An arginine on one of the target's helices marked out this site, its positive charge lying beside a stretch of leucines and methionines. The target was a STAS/SEC14 domain-containing protein from Alphaproteobacteria, and the binder was a nanobody, numbered here sequentially along its chain.

Target: MKHAGFEIEIDRDRDILTLRYVGTLTFDVAQRALETCFSDPAVTASTLVLLDTTSAHVHEIDVSWLRRYQAYKDARGYPPQLTALVVSRYEGNQLLGQLWAAMRAMKTPESAGVFTDEQAAIDWLLERRVTPMSATMSA

Starting nanobody: QVQLQESGGGLVQPGGSLRLSCAASGSTSGILAYGWYRQPPGKQREWVATIYVFGGTEYADSVKGRFAISRDNAKNTVYLQMNDLKPEDTAVYYCNADTLYGESWGQGTQVTVSS

In silico complex, binder last:
Amino acid sequence: MKHAGFEIEIDRDRDILTLRYVGTLTFDVAQRALETCFSDPAVTASTLVLLDTTSAHVHEIDVSWLRRYQAYKDARGYPPQLTALVVSRYEGNQLLGQLWAAMRAMKTPESAGVFTDEQAAIDWLLERRVTPMSATMSA
Amino acid sequence: QVQLQESGGGLVQPGGSLRLSCAASGSTSGILAYGWYRQPPGKQREWVATIYVFGGTEYADSVKGRFAISRDNAKNTVYLQMNDLKPEDTAVYYCNADTLYGESWGQGTQVTVSS
């Protein structure tokens, strides 16, 4: 489904949510994407997330932006999800990915991966879903 | 909470060097980035350099090639090596720590570059 600034697809067989940002990734766009994703009853804490910023302009994203984003998620009670971020090969985008992954590791260890290849990201998500520590503890 | 304490400022001649230190204490495991900022006399505070938790660095154009930010994780200390100092580098220099929950600032250290 196409929205202003992002696209969402849900693969119900594999339980993968694909979120693709397109154009300038402002906080308003990111907020609307979160609200759209979490309003869908198919999206849960166990949903695998493929997050694609390869077609997005992310120059405005820094520590302050990411902190605000995480605070918004916390305030809404949005659960952490195993997430693979696909970034473009440009150095600035890879730096942002490293920062994002470091932030995620401080809240939820091993819940995030950064990739420049979408298929590698998908493979990583599927491999880690098979042996998650939280799934074992929930049973 | 993170507490920051700057040191190493002083008076130096043009072309000289100084090394600023910023010792961090408290809840330092949550720091995503350290930064140096400066406030020249009568001007707004401006960004100088950043070092990220993963080691990457960034610099303002006005200090590239002259200043180097680094850190010692074992001591929770960030350094700013300032070389080839110029009168326009005169400012109060502030250390900043960016965390998942907010920013922390030091009280600043004065650097004066004067003949």
């Amino acid at each position: 489904m196409k929205h202003a600034g992002f696209e969402i697809e849900i693969d119900r067989d594999r339980d993968i949510l694909t979120l693709r940002y397109v154009g300038t990734l402002t906080f308003d766009v990111a907020q609307r994407a979160l609200e759209t994703c979490f309003s869908d009853p198919a999206v849960t804490a166990s949903t695998l997330v493929l997050l694609d910023t390869t077609s997005a302009h992310v120059h405005e994203i820094d520590v302050s932006w990411l902190r605000r984003y995480q605070a918004y998620k916390d305030a809404r009670g949005y659960p952490p999800q195993l997430t693979a971020l696909v970034v473009s090969r440009y150095e600035g985008n890879q730096l942002l990915g490293q920062l994002w992954a470091a932030m995620r590791a401080m809240k939820t260890p091993e819940s995030a991966g950064v990739f420049t290849d979408e298929q590698a990201a998908i493979d990583w998500l599927l491999e880690r879903r098979v042996t998650p520590m939280s799934a074992t503890m929930s049973a | 909470q993170v507490q920051l304490q700057e040191s190493g400022g002083g008076l130096v001649q043009p072309g000289g060097s100084l090394r600023l230190s910023c010792a961090a204490s408290g809840s330092t495991s949550g720091i995503l980035a350290y930064g140096w900022y400066r406030q020249p006399p009568g001007k707004q505070r401006e960004w100088v350099a950043t070092i990220y938790v993963f080691g990457g660095t960034e610099y303002a154009d006005s200090v590239k090639g002259r200043f180097a930010i680094s850190r010692d994780n074992a001591k929770n200390t960030v350094y700013l090596q300032m070389n080839d100092l110029k009168p326009e580098d005169t400012a109060v220099y502030y250390c900043n720590a960016d965390t998942l929950y907010g920013e922390s600032w030091g009280q600043g250290t004065q650097v004066t570059v004067s003949s």

Every structure and outcome below was computed, so each is a prediction and none a measurement. Each round was compared with the baseline, the best design up to that point.

## Round 1: Position 102

The first substitution was Gly102 to Gln in the nanobody's CDR3, where glycine only grazed the target's Arg67. Per the model, it probably impaired recognition, and the baseline stayed. The variant could not be placed reliably, and so faint an original contact offered little explanation.

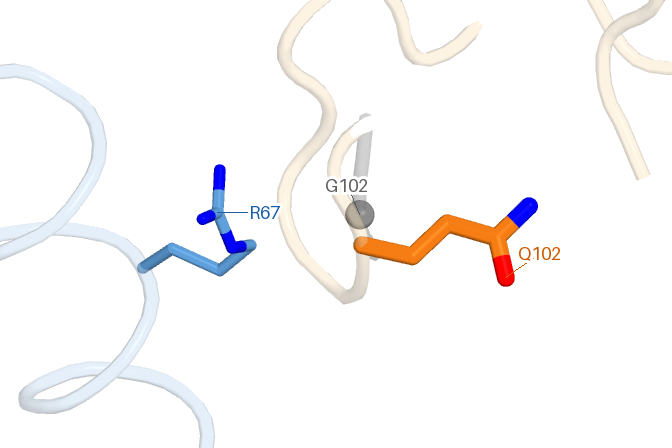
Gly102 to Gln near Arg67, with the old residue gray, the new one orange and the target blue. Here and below, any dashes link polar atoms that lie close in one sampled model; the description keeps to bonds found in a majority of the models.

## Round 2: Positions 100 and 102

Leu100 to Val came with Gly102 to Ala. The leucine had rested against the target's Met103 and Lys107, while the glycine brushed Arg67. Predicted affinity was lower, and the pair was dropped. No dependable pose emerged. Valine may have been too short, but the alanine could also have been responsible.

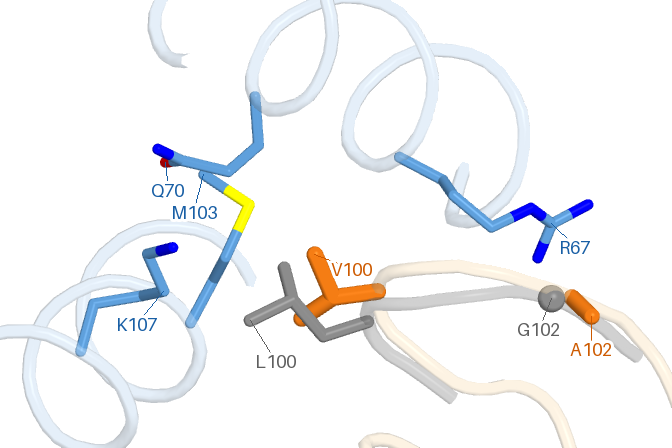
Leu100 to Val and Gly102 to Ala, with target Arg67, Gln70, Met103 and Lys107.

## Round 3: Positions 30 and 32

CDR1 received Gly30 to Thr and Leu32 to Tyr. Gly30 had skimmed the target's Met106, and Leu32 had nestled among its Val63, Ala102, Met103 and Met106. The expected effect on affinity was detrimental, so neither was kept. The pose was uncertain. Tyrosine might have crowded that hydrophobic patch, though its effect was not isolated.

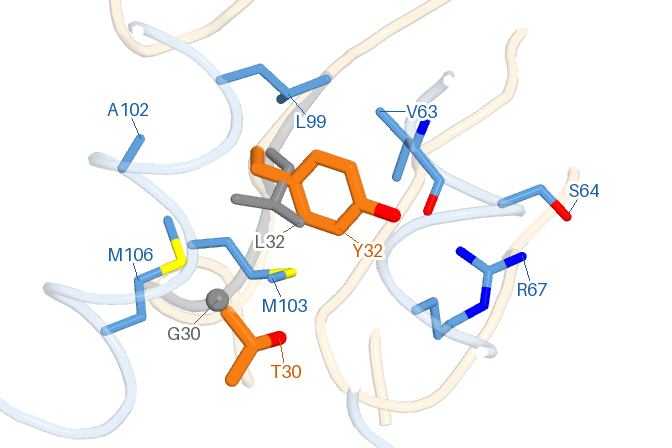
Leu32 to Tyr and Gly30 to Thr, overlaid on the earlier pose near target Val63, Ala102, Met103 and Met106.

## Round 4: Position 99

Thr99 to Ser altered a CDR3 residue whose backbone hydrogen-bonded to the target's Arg67. This was predicted to favor binding, and it became the baseline. The backbone bond persisted, so the contacts did not explain the gain. Shedding a methyl group perhaps let the loop settle more comfortably.

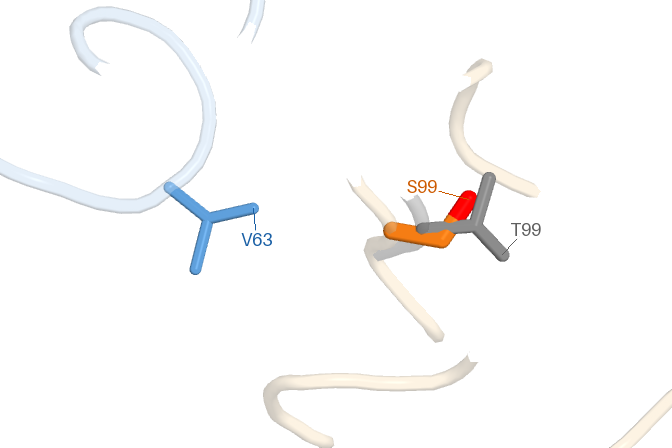
Thr99 to Ser, with target Val63.

## Round 5: Positions 58 and 98

Glu58 to Ser in CDR2 accompanied Asp98 to Arg in CDR3. Glu58 had leaned on the target's Leu95, while Asp98 touched Val63 and formed a salt bridge with Arg67. Affinity was predicted to fall sharply, and both were discarded. No trustworthy pose remained. Setting one arginine against another plausibly replaced attraction with repulsion, although the serine may have contributed.

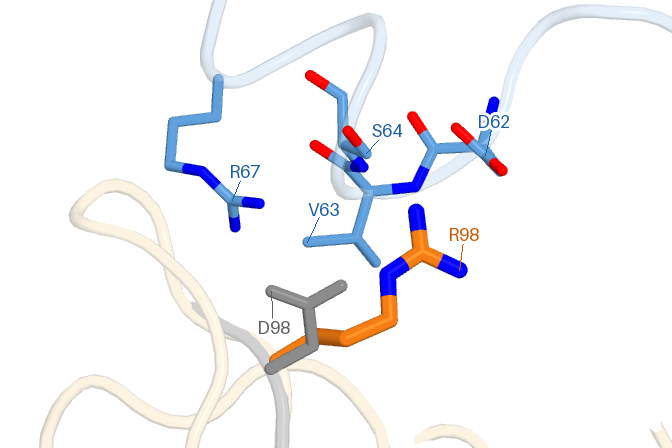
Asp98 to Arg, overlaid on the earlier pose near target Asp62, Val63, Ser64 and Arg67.

## Round 6: Position 32

Leu32 to Thr revisited the residue lodged among the target's Val63, Ala102, Met103 and Met106. The baseline remained the better predicted binder by far. The variant had no reliable placement. Shorter and more polar, threonine probably could not cover this greasy surface as leucine had.

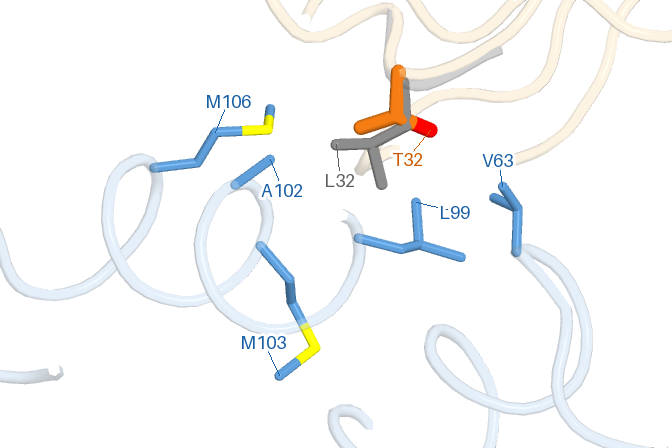
Leu32 to Thr, overlaid on the earlier pose near target Val63, Leu99, Ala102, Met103 and Met106.

## Round 7: Position 100

Leu100 to Asp replaced the side chain lying against the target's Met103 and Lys107. Per the model, recognition suffered badly, and leucine stayed. The pose became uncertain. Although a lysine was nearby, pressing a charge against methionine likely cost more than any attraction repaid.

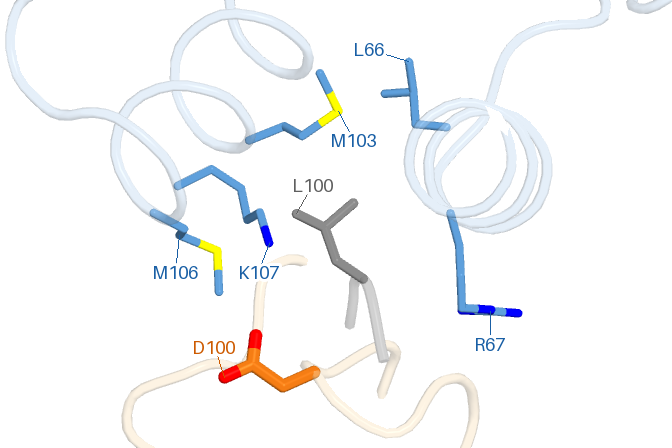
Leu100 to Asp, overlaid on the earlier pose near target Leu66, Arg67, Met103, Met106 and Lys107.

## Round 8: Positions 98 and 101

Asp98 to Ser was paired with Tyr101 to His. The aspartate had met the target's Val63 and bridged to Arg67, whereas the tyrosine only brushed Arg67 and Lys107. Computed affinity was far lower, and the baseline held. No clear pose resulted. Serine cannot form a salt bridge, a likely cause, though histidine's share was unknown.

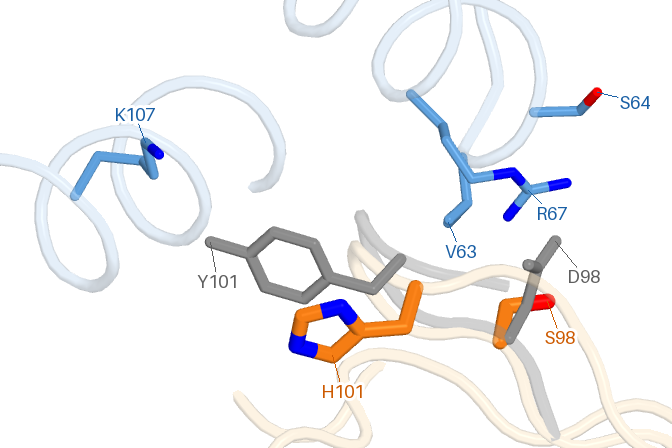
Asp98 to Ser and Tyr101 to His, overlaid on the earlier pose near target Val63, Ser64, Arg67 and Lys107.

## Round 9: Positions 98 and 101

Next came Asp98 to Tyr and Tyr101 to Val, again replacing Arg67's salt-bridge partner and a residue at the interface's fringe. The expected effect on affinity was strongly detrimental, and both were dropped. The model could not settle on a pose. Three variants lacking an acid at nanobody position 98 had now fared poorly, suggesting that the charge mattered, though each carried a second substitution.

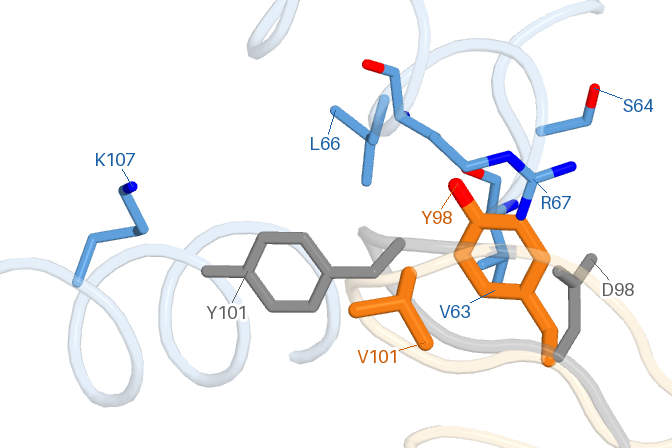
Asp98 to Tyr and Tyr101 to Val, overlaid on the earlier pose near target Val63, Arg67 and Lys107.

## Round 10: Position 99

Ser99 to Glu changed the residue whose backbone bonded to the target's Arg67. It was predicted to be highly unfavorable for binding, so serine stayed. The pose was unreliable. An extra acid near arginine might look attractive, but this position may have lacked room for one.

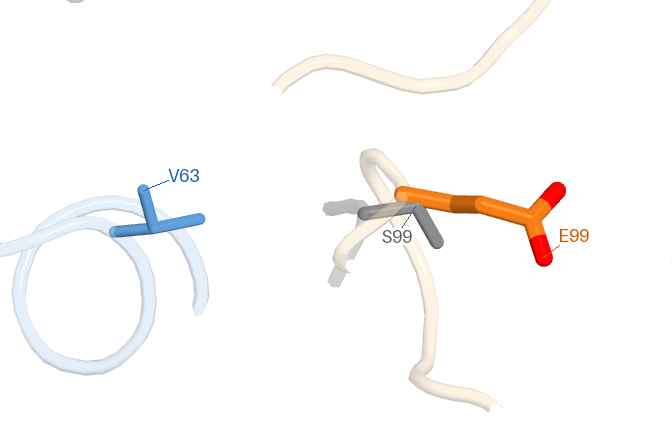
Ser99 to Glu, with target Val63.

## Round 11: Position 54

Phe54 to Met altered a CDR2 residue that lay against the target's Leu95, Gln98 and Leu99. Affinity was expected to decrease, and the substitution was set aside. No firm pose was found. Methionine is hydrophobic too, but its flexible chain probably made a poor replacement for a broad, rigid ring.

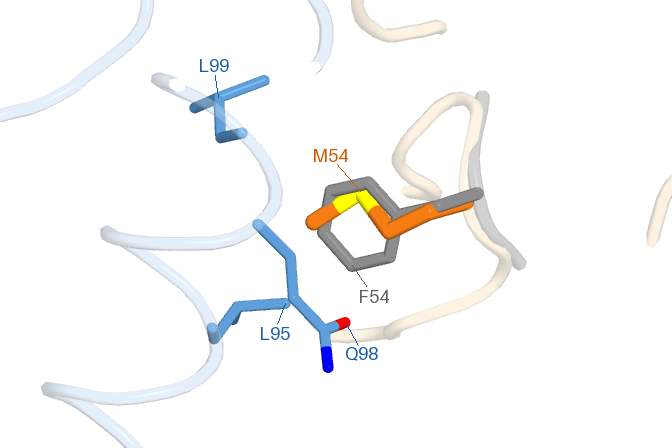
Phe54 to Met, with target Leu95, Gln98 and Leu99.

## Round 12: Position 99

Ser99 to Asn returned to the backbone partner of the target's Arg67. The baseline stayed far ahead in predicted binding. The variant could not be positioned with confidence. With serine ahead of threonine, glutamate and asparagine, small size seemed to be what this position needed.

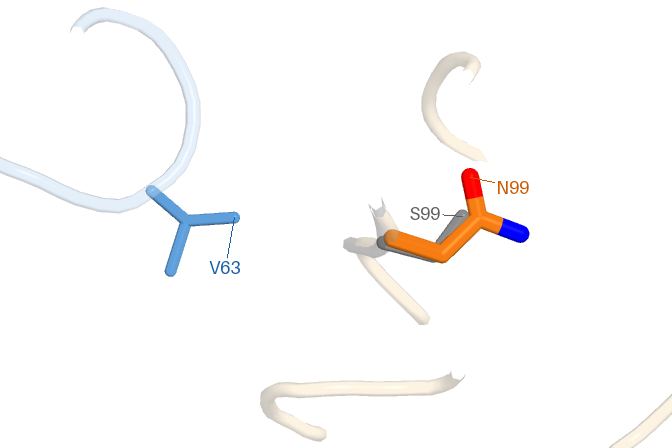
Ser99 to Asn, with target Val63.

## Round 13: Position 100

Leu100 to Ile rearranged the side chain resting on the target's Met103 and Lys107. Per the model, recognition was probably about the same, and leucine was retained. Isoleucine made only light contact with Arg67, Met103, Met106 and Lys107. Preserving hydrophobic bulk apparently sufficed, even with looser packing.

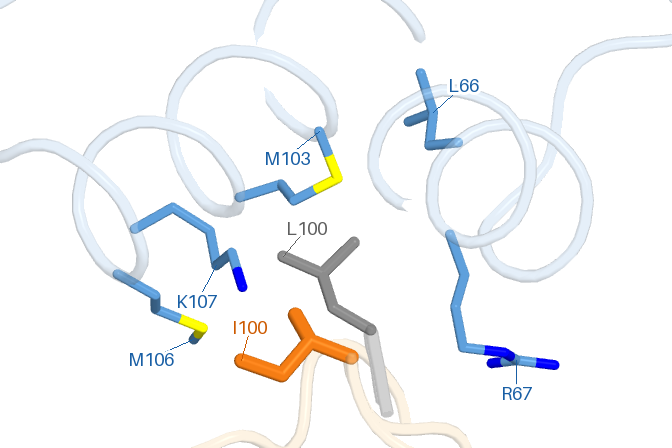
Leu100 to Ile, with target Leu66, Arg67, Met103, Met106 and Lys107.

## Round 14: Positions 30 and 58

Gly30 to Ser came with Glu58 to Lys. The glycine had skimmed the target's Met106, and the glutamate had leaned on Leu95. Predicted affinity was higher, and both entered the baseline. Ser30 still only grazed Met106, Lys58 made lighter contact with Leu95, and the nanobody's Leu100 gained packing against Met106. Reversing the charge may have suited the target's nearby Asp62, but neither substitution was tested alone.

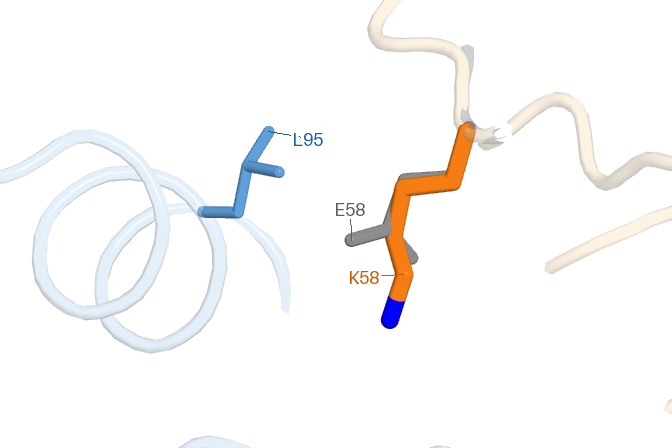
Glu58 to Lys, with target Leu95.

## Round 15: Positions 98 and 102

Asp98 to Glu was combined with Gly102 to Gln. The aspartate had touched the target's Val63 and paired with Arg67, which the glycine merely brushed. The expected effect on affinity was beneficial, making this the new baseline.

Glu98 kept both contacts and added a hydrogen bond to the backbone of the target's Ser64, while Gln102 only grazed Arg67. The nanobody's Tyr52 now met Asp62, its Leu100 traded Met106 for Leu66 and Gln70, and its Ser99 lost the backbone bond to Arg67. Glutamate's longer reach plausibly helped, since Gly102 to Gln had fared worse alone, but that was on an earlier baseline and the two may have cooperated.

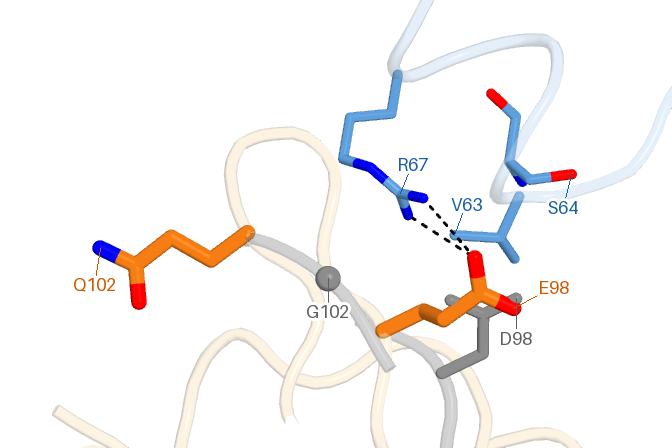
Asp98 to Glu and Gly102 to Gln, with target Val63, Ser64 and Arg67.

## Round 16: Positions 54 and 103

Phe54 to Met was paired with Glu103 to Ser in CDR3. The ring had covered the target's Leu95, Gln98 and Leu99, and the glutamate had packed against Arg67 and formed a salt bridge with it. The pair was predicted to be very unfavorable for binding and was discarded.

Met54 lost Leu95, and Ser103 hardly reached Arg67. The nanobody's Ser99 and Gln102 gained backbone bonds to Arg67, and its Leu100 swapped Leu66 and Gln70 for Met106. The new bonds apparently could not make up for the lost packing and salt bridge.

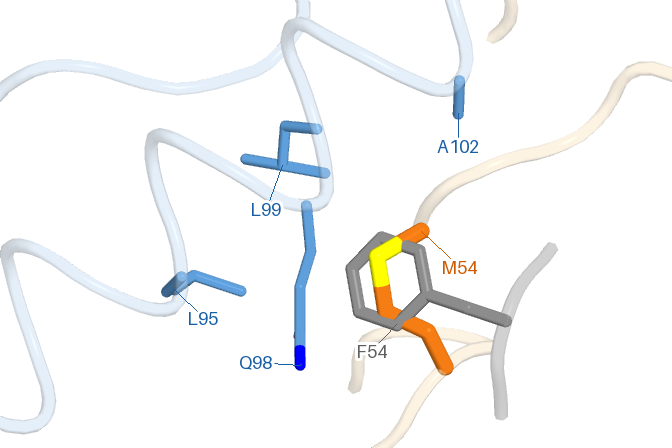
Phe54 to Met, with target Leu95, Gln98, Leu99 and Ala102.

## What the target wanted

The best design came from round 15 and carried Gly30 to Ser, Glu58 to Lys, Asp98 to Glu, Thr99 to Ser and Gly102 to Gln. Its predicted binding was far better than the starting nanobody's, with moderate confidence in the modelled interface.

Final nanobody: QVQLQESGGGLVQPGGSLRLSCAASGSTSSILAYGWYRQPPGKQREWVATIYVFGGTKYADSVKGRFAISRDNAKNTVYLQMNDLKPEDTAVYYCNAESLYQESWGQGTQVTVSS

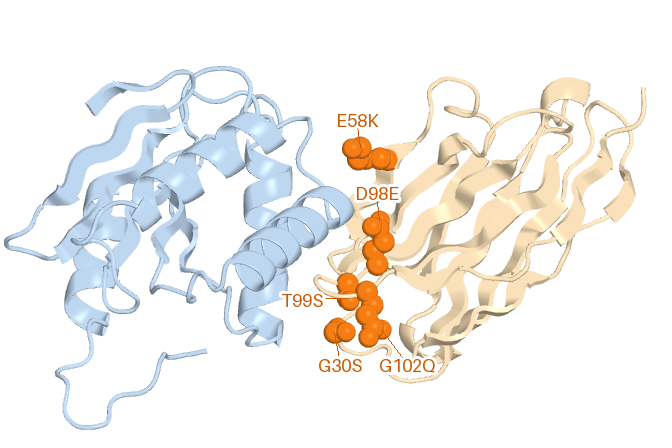
The final complex, with the target pale blue, the nanobody pale orange and the changed side chains as orange spheres.

The predictions favored acids at nanobody positions 98 and 103, both bridging to the target's Arg67. In the final model, the target's Asp62 took a salt bridge from Lys58 and a hydrogen bond from Tyr52. Hydrophobic side chains carried the rest: Leu32 against the target's Val63, Met103 and Met106, Val53 against Met106, Phe54 against Leu95, Gln98 and Leu99, and Leu100 against Leu66, Gln70 and Met103.

On the nanobody, the predictions also favored a small serine at 99 and tolerated isoleucine at 100. They argued against enlarging 99, putting threonine at 32 or aspartate at 100, replacing the ring at 54 with methionine and, on evidence from paired substitutions, removing either acid that faced Arg67.